# Mutations in a minibinder against ribonuclease VapC

The target is ribonuclease VapC from a Caldilineaceae bacterium.

Target sequence: MVFFDTSIVIAYYLPERYSGLVEAQYSANPQPTISSYVELEVMSVLSRLIRTNELKLEDARASADMFAAHLRHGYYTRITLHEEHYRLARDYIARFDLPLKAPDALHLAAAATERLPLVTADRQLARNAAALGIGVELLEPPAGPLAAAATG

Starting binder sequence: MLSLEERLDIAEEAARRAYEDFDEEFDDDDDDDDDDRAEKIARLHEKTSVYQKFSAVIFALRREIRARQ

The two are predicted to dock like this:
């Protein structure tokens, strides 16, 4: 059982980024765990890619529709973030010794609270997870036009 | 030989059919058996994979058409 951050989920639904590496992660981890923040951040990433002309609106809507269908049909184990997750994320950042942004801190708090290893395509998040003693697997897809935007 | 546009039309129709097959098959059924749930998830993954392969073809063809215009 694993927790997927937004970088993994985005890679699964974007046509350009869909690869054998991401497919294997979903095959090995049926009903992977995501948080309510991942659900929000997926939309934020799609919105940004449209604004930067990296993704057409039609393609973004197709990805969002498939994600919504997967949520409805129980393709994910969905957790809701509560006060304790935000407090823990704040405590992670308050160490002031990691280059840790608020979105990433929420991913770490969710994975830690659920006692799940994190799967991510973001190298910095993987390093921060390791520094916090959170189990982590870094998935490094091939470099592509959209991959950098999801991990940025 | 099919043009890029004809290949795109075919891929778009295939993706549409793959999505409809996925969406039509998966109703909100009351399924109490864990084995049935695991089989449902495996089917969701398989049908998603079919759709995504066509979606990748569509993306590549649209990019190629734009590059030629």
């Amino acid at each position: 059982m694993v927790f997927f951050d937004t970088s993994i989920v985005i890679a699964y639904y974007l046509p350009e980024r869909y690869s054998g590496l991401v497919e294997a992660q979903y095959s090995a981890n049926p009903q992977p765990t995501i948080s309510s923040y991942v659900e929000l951040e997926v939309m934020s990433v799609l919105s940004r890619l449209i604004r930067t002309n990296e993704l057409k609106l039609e393609d973004a809507r197709a990805s969002a529709d498939m994600f919504a269908a997967h949520l409805r049909h129980g393709y994910y184990t969905r957790i809701t973030l509560h006060e304790e997750h935000y407090r823990l994320a704040r405590d992670y950042i308050a160490r002031f010794d990691l280059p840790l942004k608020a979105p990433d801190a929420l991913h770490l708090a969710a994975a830690a609270t659920e006692r799940l290893p994190l799967v991510t395509a973001d190298r910095q998040l993987a390093r921060n997870a390791a520094a916090l003693g959170i189990g982590v697997e870094l998935l490094e897809p091939p470099a592509g036009p959209l991959a950098a935007a999801a991990t940025g | 030989m099919l043009s890029l546009e004809e290949r795109l039309d075919i891929a778009e129709e295939a993706a549409r059919r793959a999505y409809e097959d996925f969406d039509e098959e998966f109703d909100d059924d009351d399924d109490d058996d864990d084995d049935d749930r695991a089989e449902k998830i495996a089917r969701l993954h398989e049908k998603t994979s079919v759709y995504q392969k066509f979606s990748a073809v569509i993306f590549a063809l649209r990019r190629e058409i734009r590059a030629r215009q």

All structures and binding outcomes here are computational predictions, not experimental measurements.

## Trial 1: serine in place of Asp36, arginine in place of Tyr51

In silico, affinity with Ser36 and Arg51 falls far below that of the template, the best design so far and at present the starting binder. Both positions lie in the binder's second helix, where Tyr51 rests against target Met66 and Asp36 has no lasting contact. The variant cannot be placed reliably, and neither mutation is kept.

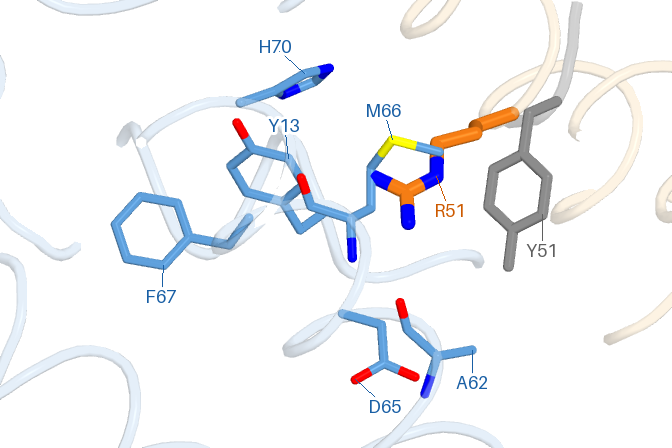
Arginine (orange) in place of Tyr51 (gray), overlaid on the earlier pose, with target residues including Met66 and His70 in blue. In every panel, a dashed line is a polar contact in that particular model; the text counts only contacts that most of the models share.

## Trial 2: arginine in place of Tyr51

With Arg51 alone, predicted binding is far weaker than the template's, again without a dependable pose. This mutation is thus enough to account for the previous loss. A flat aromatic ring probably suits the nonpolar side chain of target Met66 better than a flexible, charged one does. Tyr51 stays.

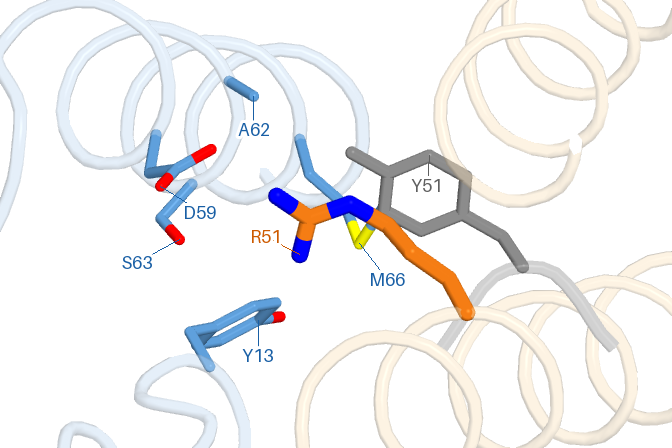
Arginine in place of Tyr51, with target Ala62, Ser63 and Met66.

## Trial 3: leucine in place of Ile41, methionine in place of Ser55

For Leu41 with Met55, the computed verdict is neutral. In the second helix, Leu41 keeps isoleucine's contact with target Tyr75 but loses Gln31, while Met55 meets target Pro15 as serine did. Contacts gained elsewhere, including a salt bridge from binder Arg63 to target Glu16, bring no net benefit. The template is unchanged.

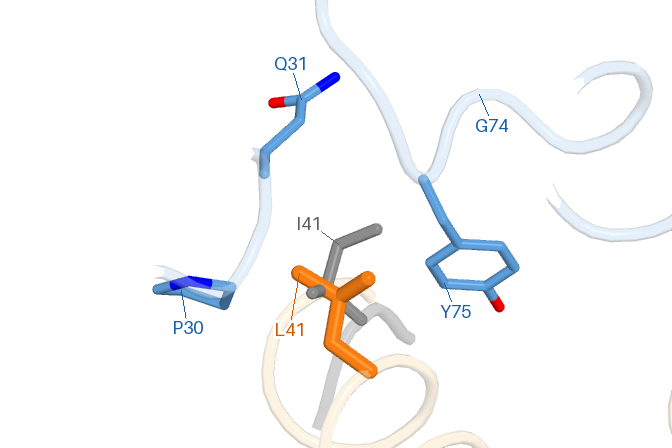
Leucine in place of Ile41, with target Pro30, Gln31 and Tyr75.

## Trial 4: arginine in place of Lys40, glutamate in place of Thr48

The variant with Arg40 and Glu48 is predicted to be a greatly impaired binder. Lys40 only grazes target His73, but Thr48, midway along the second helix, lies against target Tyr12 and His70 and hydrogen-bonds to the latter. No trustworthy pose emerges. A longer, charged side chain may fit poorly between those rings, although the mutations are not tested separately. Both are dropped.

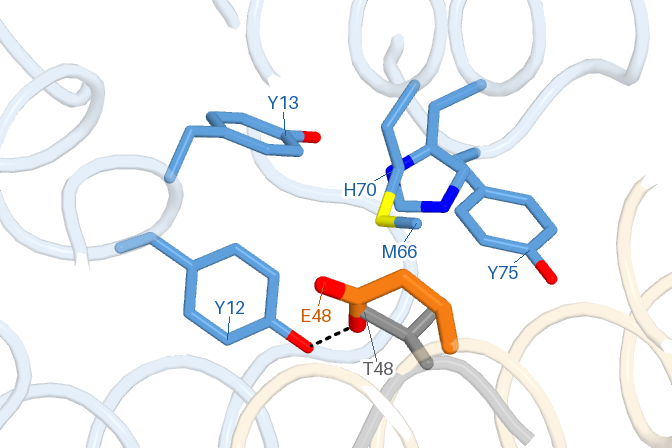
Glutamate in place of Thr48, with target Tyr12, Met66 and His70.

## Trial 5: methionine in place of Leu44, asparagine in place of Gln52

In silico, Met44 with Asn52 improves affinity greatly over the template. Both are in the second helix. Met44 lies against target His73 and Tyr75, as leucine did. The shorter Asn52 still touches target Tyr18 but gives up glutamine's hydrogen bonds to that residue and to the Tyr12 backbone.

Flexible methionine may settle better against the two rings, but the contacts do not explain the gain, and neither mutation can be credited alone. Both enter the template.

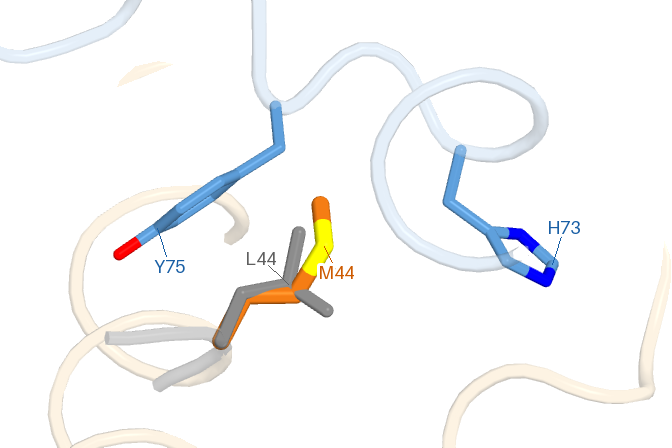
Methionine in place of Leu44, with target His73 and Tyr75.

## Trial 6: tryptophan in place of Phe26

With Trp26, the modelled association is far weaker than the template's. Phe26, in the first helix, lies against target His73 and makes a backbone hydrogen bond with it. Tryptophan also reaches target Ala69 and Tyr75, but that bond disappears. Binder Met44 loses His73, and binder His45 loses hydrogen bonds to target Ser27 and Tyr75. The larger ring seems to disturb its neighbors, and Phe26 is retained.

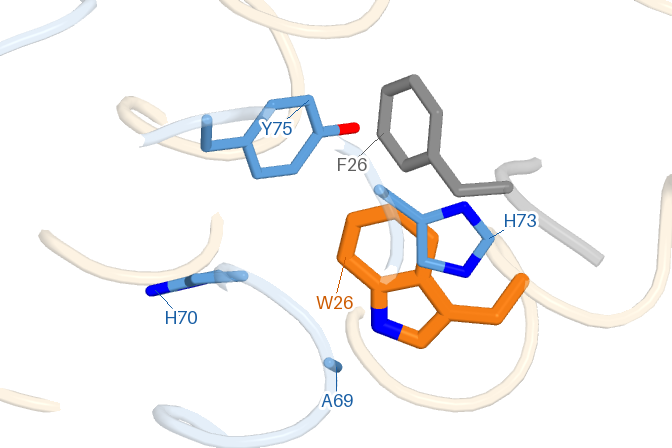
Tryptophan in place of Phe26, with target Ala69, His73 and Tyr75.

## Trial 7: histidine in place of Arg37, isoleucine in place of Thr48

For His37 with Ile48, the predicted verdict is strongly unfavorable. Arg37, early in the second helix, merely brushes target Gln31, His73 and Gly74. Isoleucine shares threonine's branching but is larger and lacks a hydroxyl to bond with target His70. The variant has no reliable pose and is discarded. Both replacements of Thr48 suggest a need for a small polar residue, though each comes with another mutation.

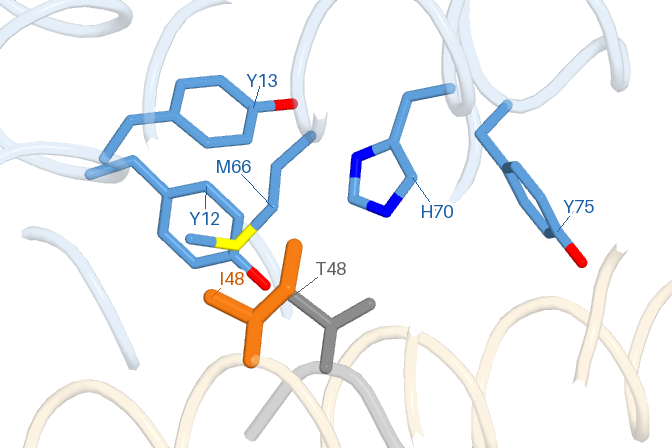
Isoleucine in place of Thr48, with target Tyr12, Met66 and His70.

## Trial 8: arginine in place of Tyr51, leucine in place of Phe59

The variant with Arg51 and Leu59 is computed to be a severely impaired binder. It removes the second helix's aromatic rings from target Met66 and from target Pro15 and Glu16, and its placement is uncertain. Since Arg51 alone was very damaging earlier, little can be inferred about Leu59. Neither is kept.

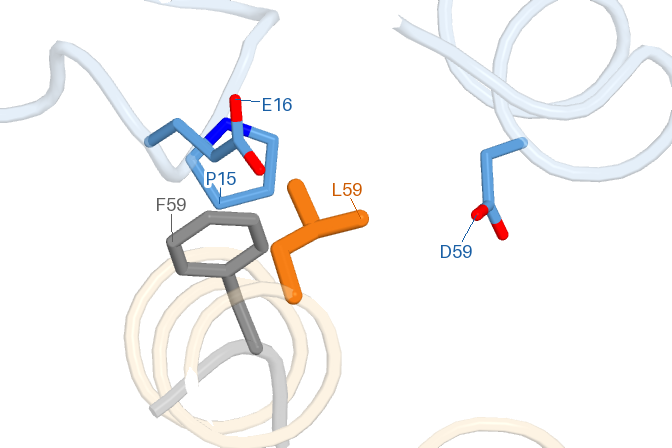
Leucine in place of Phe59, with target Pro15, Glu16 and Asp59.

## Trial 9: valine in place of Ser49

In silico, the affinity of the Val49 variant is on par with the template's. This second-helix position trades a hydrogen bond to target Glu23 for simple contact with it. Binder His45 also loses its bond to Glu23, while binder Asp23 gains a salt bridge to target Arg72. The serine hydroxyl appears dispensable, but valine offers no advantage and is not adopted.

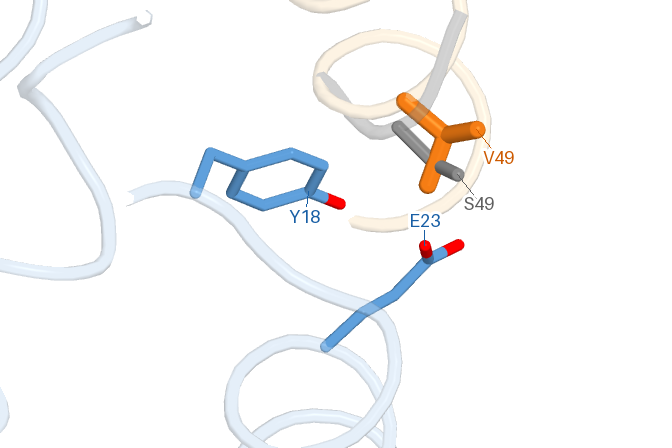
Valine in place of Ser49, with target Tyr18 and Glu23.

## Trial 10: valine in place of Asp31, valine in place of Ser55

With Val31 and Val55, predicted binding is stronger than the template's. Position 31, in the loop between the binder's helices, has no lasting target contact before or after. Val55 meets target Pro15, as serine did, and a nonpolar side chain plausibly suits that ring, although the earlier variant with Met55 gained nothing.

Elsewhere, binder Tyr19 reaches target Asp65, and binder Asp23 pairs with target Arg72. The credit cannot be divided between the valines, and both are carried forward.

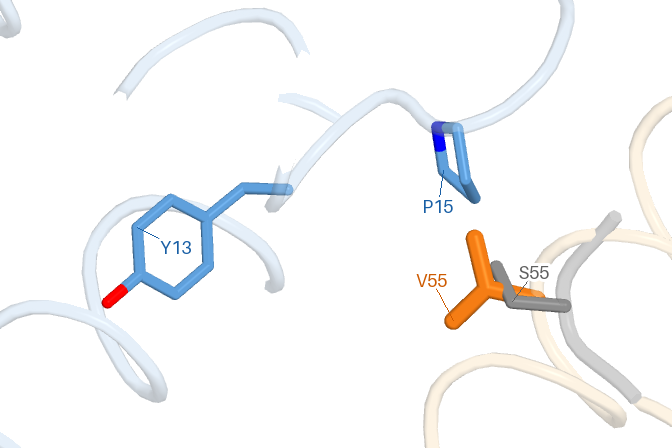
Valine in place of Ser55, with target Tyr13 and Pro15.

## Trial 11: glutamine in place of Met44, tyrosine in place of Arg62

For Gln44 with Tyr62, the computed verdict is strongly unfavorable. Glutamine puts a polar amide where methionine lay against target His73 and Tyr75. Late in the second helix, tyrosine removes the positive charge with which Arg62 formed salt bridges to target Glu58 and Asp59. Either could explain why no credible pose is found, and the template stands.

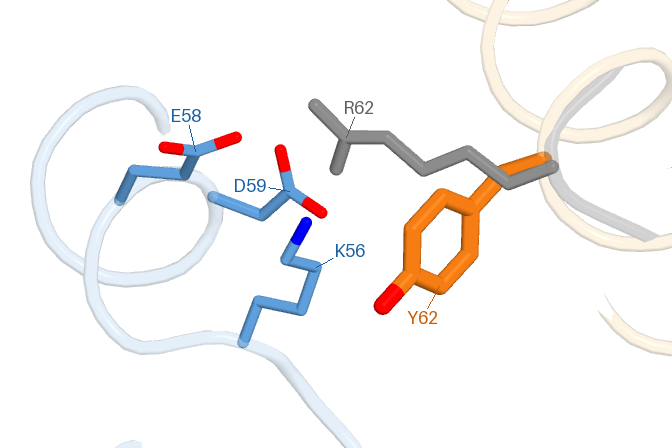
Tyrosine in place of Arg62, overlaid on the earlier pose, with target Lys56, Glu58 and Asp59.

## Trial 12: glutamate in place of Asp30

The Glu30 variant is predicted to be an improved binder. This loop position keeps its charge and has no lasting target contact with either side chain. At a distance, binder His45 regains contact with target Tyr75 and leaves Ser27. The contacts offer no clear explanation, so the effect may be indirect, through the loop's conformation. Glu30 joins the template.

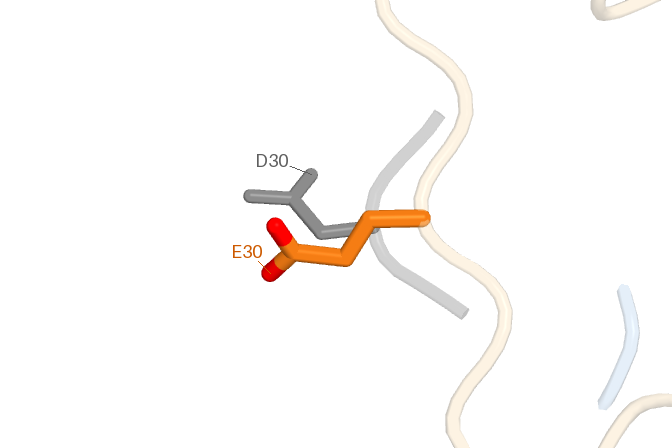
Glutamate in place of Asp30, with no target residue near enough to draw.

## Trial 13: leucine in place of Ile41, glutamine in place of Ala56

In silico, Leu41 with Gln56 leaves affinity about level with the template's. Leucine keeps target Gln31 and exchanges Pro30 for Tyr75. Gln56, in the second helix, only skims target Pro15, as alanine did, so its extra length finds little use. Neither is carried forward.

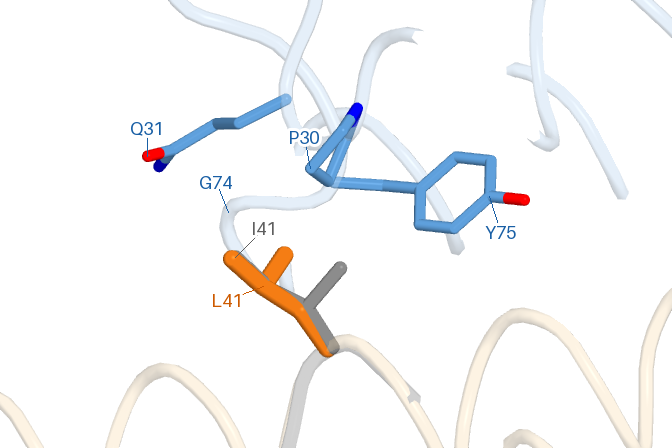
Leucine in place of Ile41, with target Pro30, Gln31 and Tyr75.

## Trial 14: leucine in place of Ile41

With Leu41 alone, modelled binding is about as strong as the template's. Leucine touches target Gln31 but not Pro30, and binder His45 loses its hydrogen bond to target Tyr75. All the Leu41 variants are neutral, suggesting that this site accepts either branching of a nonpolar side chain. Ile41 remains.

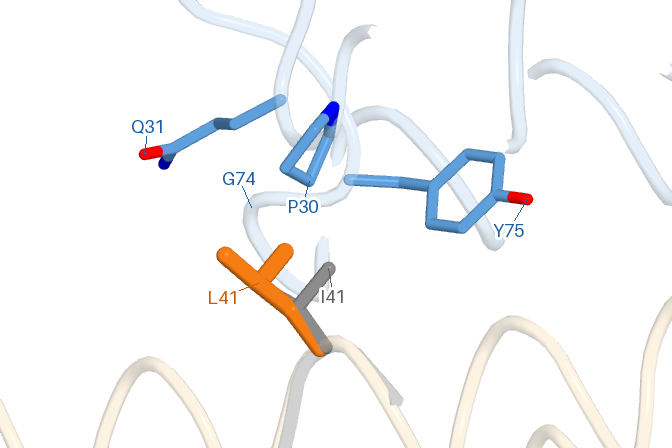
Leucine in place of Ile41, with target Pro30, Gln31, Gly74 and Tyr75.

## Trial 15: glutamate in place of Asp23, glycine in place of Asp28

For Glu23 with Gly28, the predicted verdict is strongly unfavorable. In the first helix, Asp23 forms a salt bridge with target Arg72 and hydrogen-bonds to His73, whereas glutamate holds no lasting contact. Binder Lys40 also loses its bond to the His73 backbone. Loop position 28 has no stable target partner either way. Both mutations are dropped.

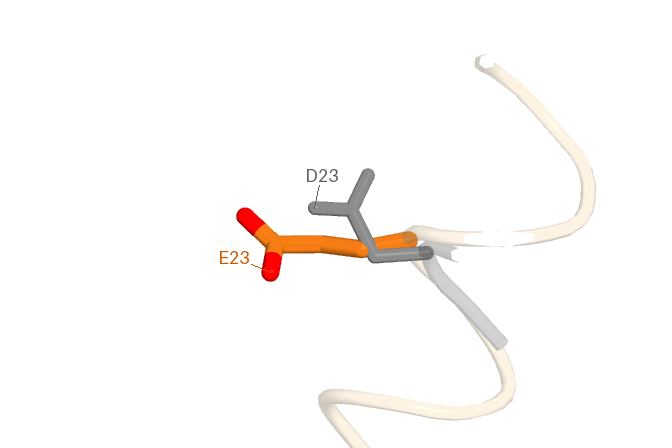
Glutamate in place of Asp23, with the old binder overlaid on the new pose and no target residue near enough to draw.

## Trial 16: glutamate in place of Asp23

The variant with Glu23 alone is computed to be a greatly impaired binder, so Gly28 is not needed for the loss. The links to target Arg72 and His73 vanish again, and binder Phe22 and Lys40 also part from His73. With the charge unchanged, the added methylene probably misplaces the carboxylate. Asp23 is retained.

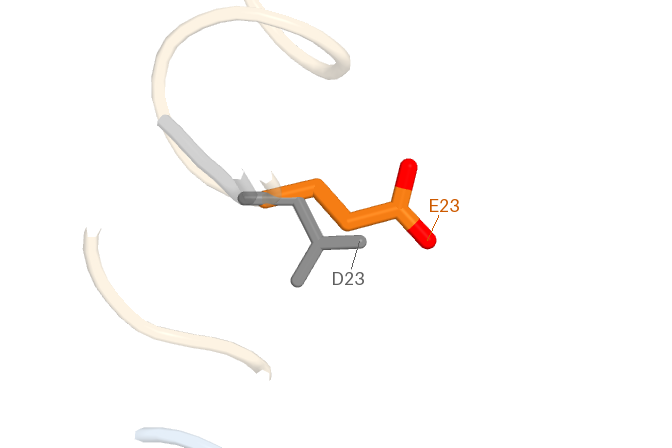
Glutamate in place of Asp23, with the old binder laid onto the new pose and no target residue within drawing range.

## Trial 17: leucine in place of Ala56

In silico, the Leu56 variant roughly matches the template in affinity. Leucine makes fuller contact with target Pro15 than alanine does, and binder Phe59 reaches that proline too. Binder His45 shifts its hydrogen bond from target Tyr75 to Ser27. Extra nonpolar bulk here seems tolerated but unrewarded, and Ala56 stays.

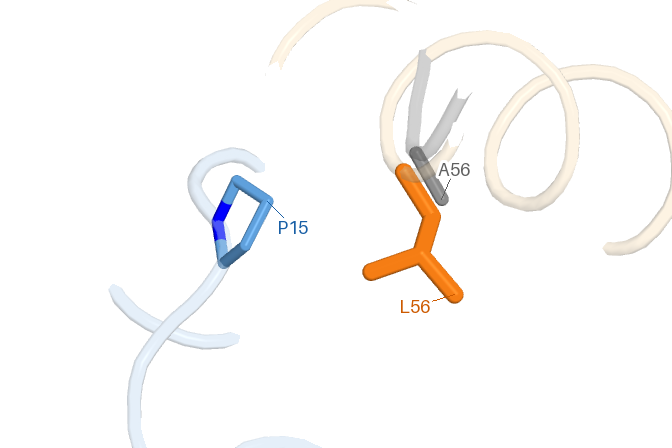
Leucine in place of Ala56, with target Pro15.

## Trial 18: proline in place of Asp33, arginine in place of Tyr51

With Pro33 and Arg51, predicted binding is weaker than the template's. Loop position 33 has no lasting target contact before or after. Arginine does lie against target Met66 here, but lacks the hydrogen bond that Tyr51 makes to the target's Ala62 backbone in this template. The loss is milder than in earlier Arg51 variants, perhaps because of the changed template or the proline, yet still suggests a preference for tyrosine. Neither mutation is kept.

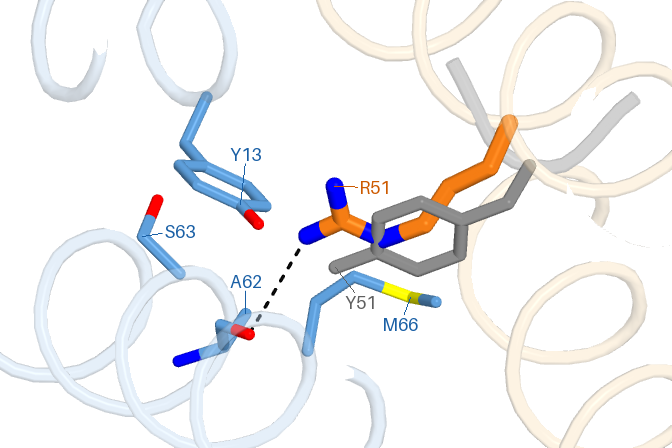
Arginine in place of Tyr51, with target Ala62, Ser63 and Met66.

## The resulting design

The best design overall is the template established in trial 12. It carries Glu30, Val31, Met44, Asn52 and Val55, and is predicted to bind far better than the starting binder, with a confidently modelled interface.

Final binder sequence: MLSLEERLDIAEEAARRAYEDFDEEFDDDEVDDDDDRAEKIARMHEKTSVYNKFVAVIFALRREIRARQ

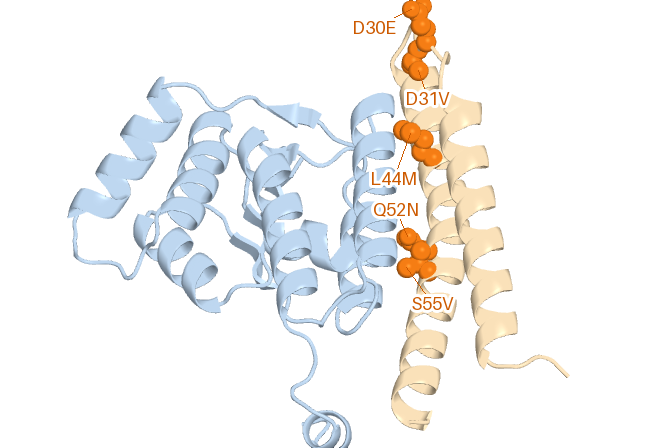
The final complex, with the target pale blue, the binder pale orange and side chains that differ from the start as orange spheres.

## What the predictions favor against VapC

The predictions favor aromatic side chains around target Met66, Ala69, His70 and His73, supplied by binder Tyr19, Phe22, Phe26 and Tyr51. Nonpolar Met44 and the ring of His45 cover target Tyr75. Polar residues complete the interface: a short carboxylate at binder position 23 for target Arg72 and His73 and, on evidence from paired mutations only, a small hydroxyl-bearing residue at 48 for target His70 and a positive charge at 62 for target Glu58 and Asp59.

Binder Val55 and Phe59 cover the target loop around Pro15, while positions 41, 49 and 56 tolerate the replacements tried. Asn52 and the loop residues Glu30 and Val31 are worth keeping, although contacts do not explain their part in the predicted gains.

The clearest things to avoid are arginine at 51, tryptophan at 26 and glutamate at 23, each of which sharply lowers predicted affinity on its own. Even a replacement that preserves charge or aromatic character can be costly here, so the predictions favor matching side-chain size and reach as well as chemistry.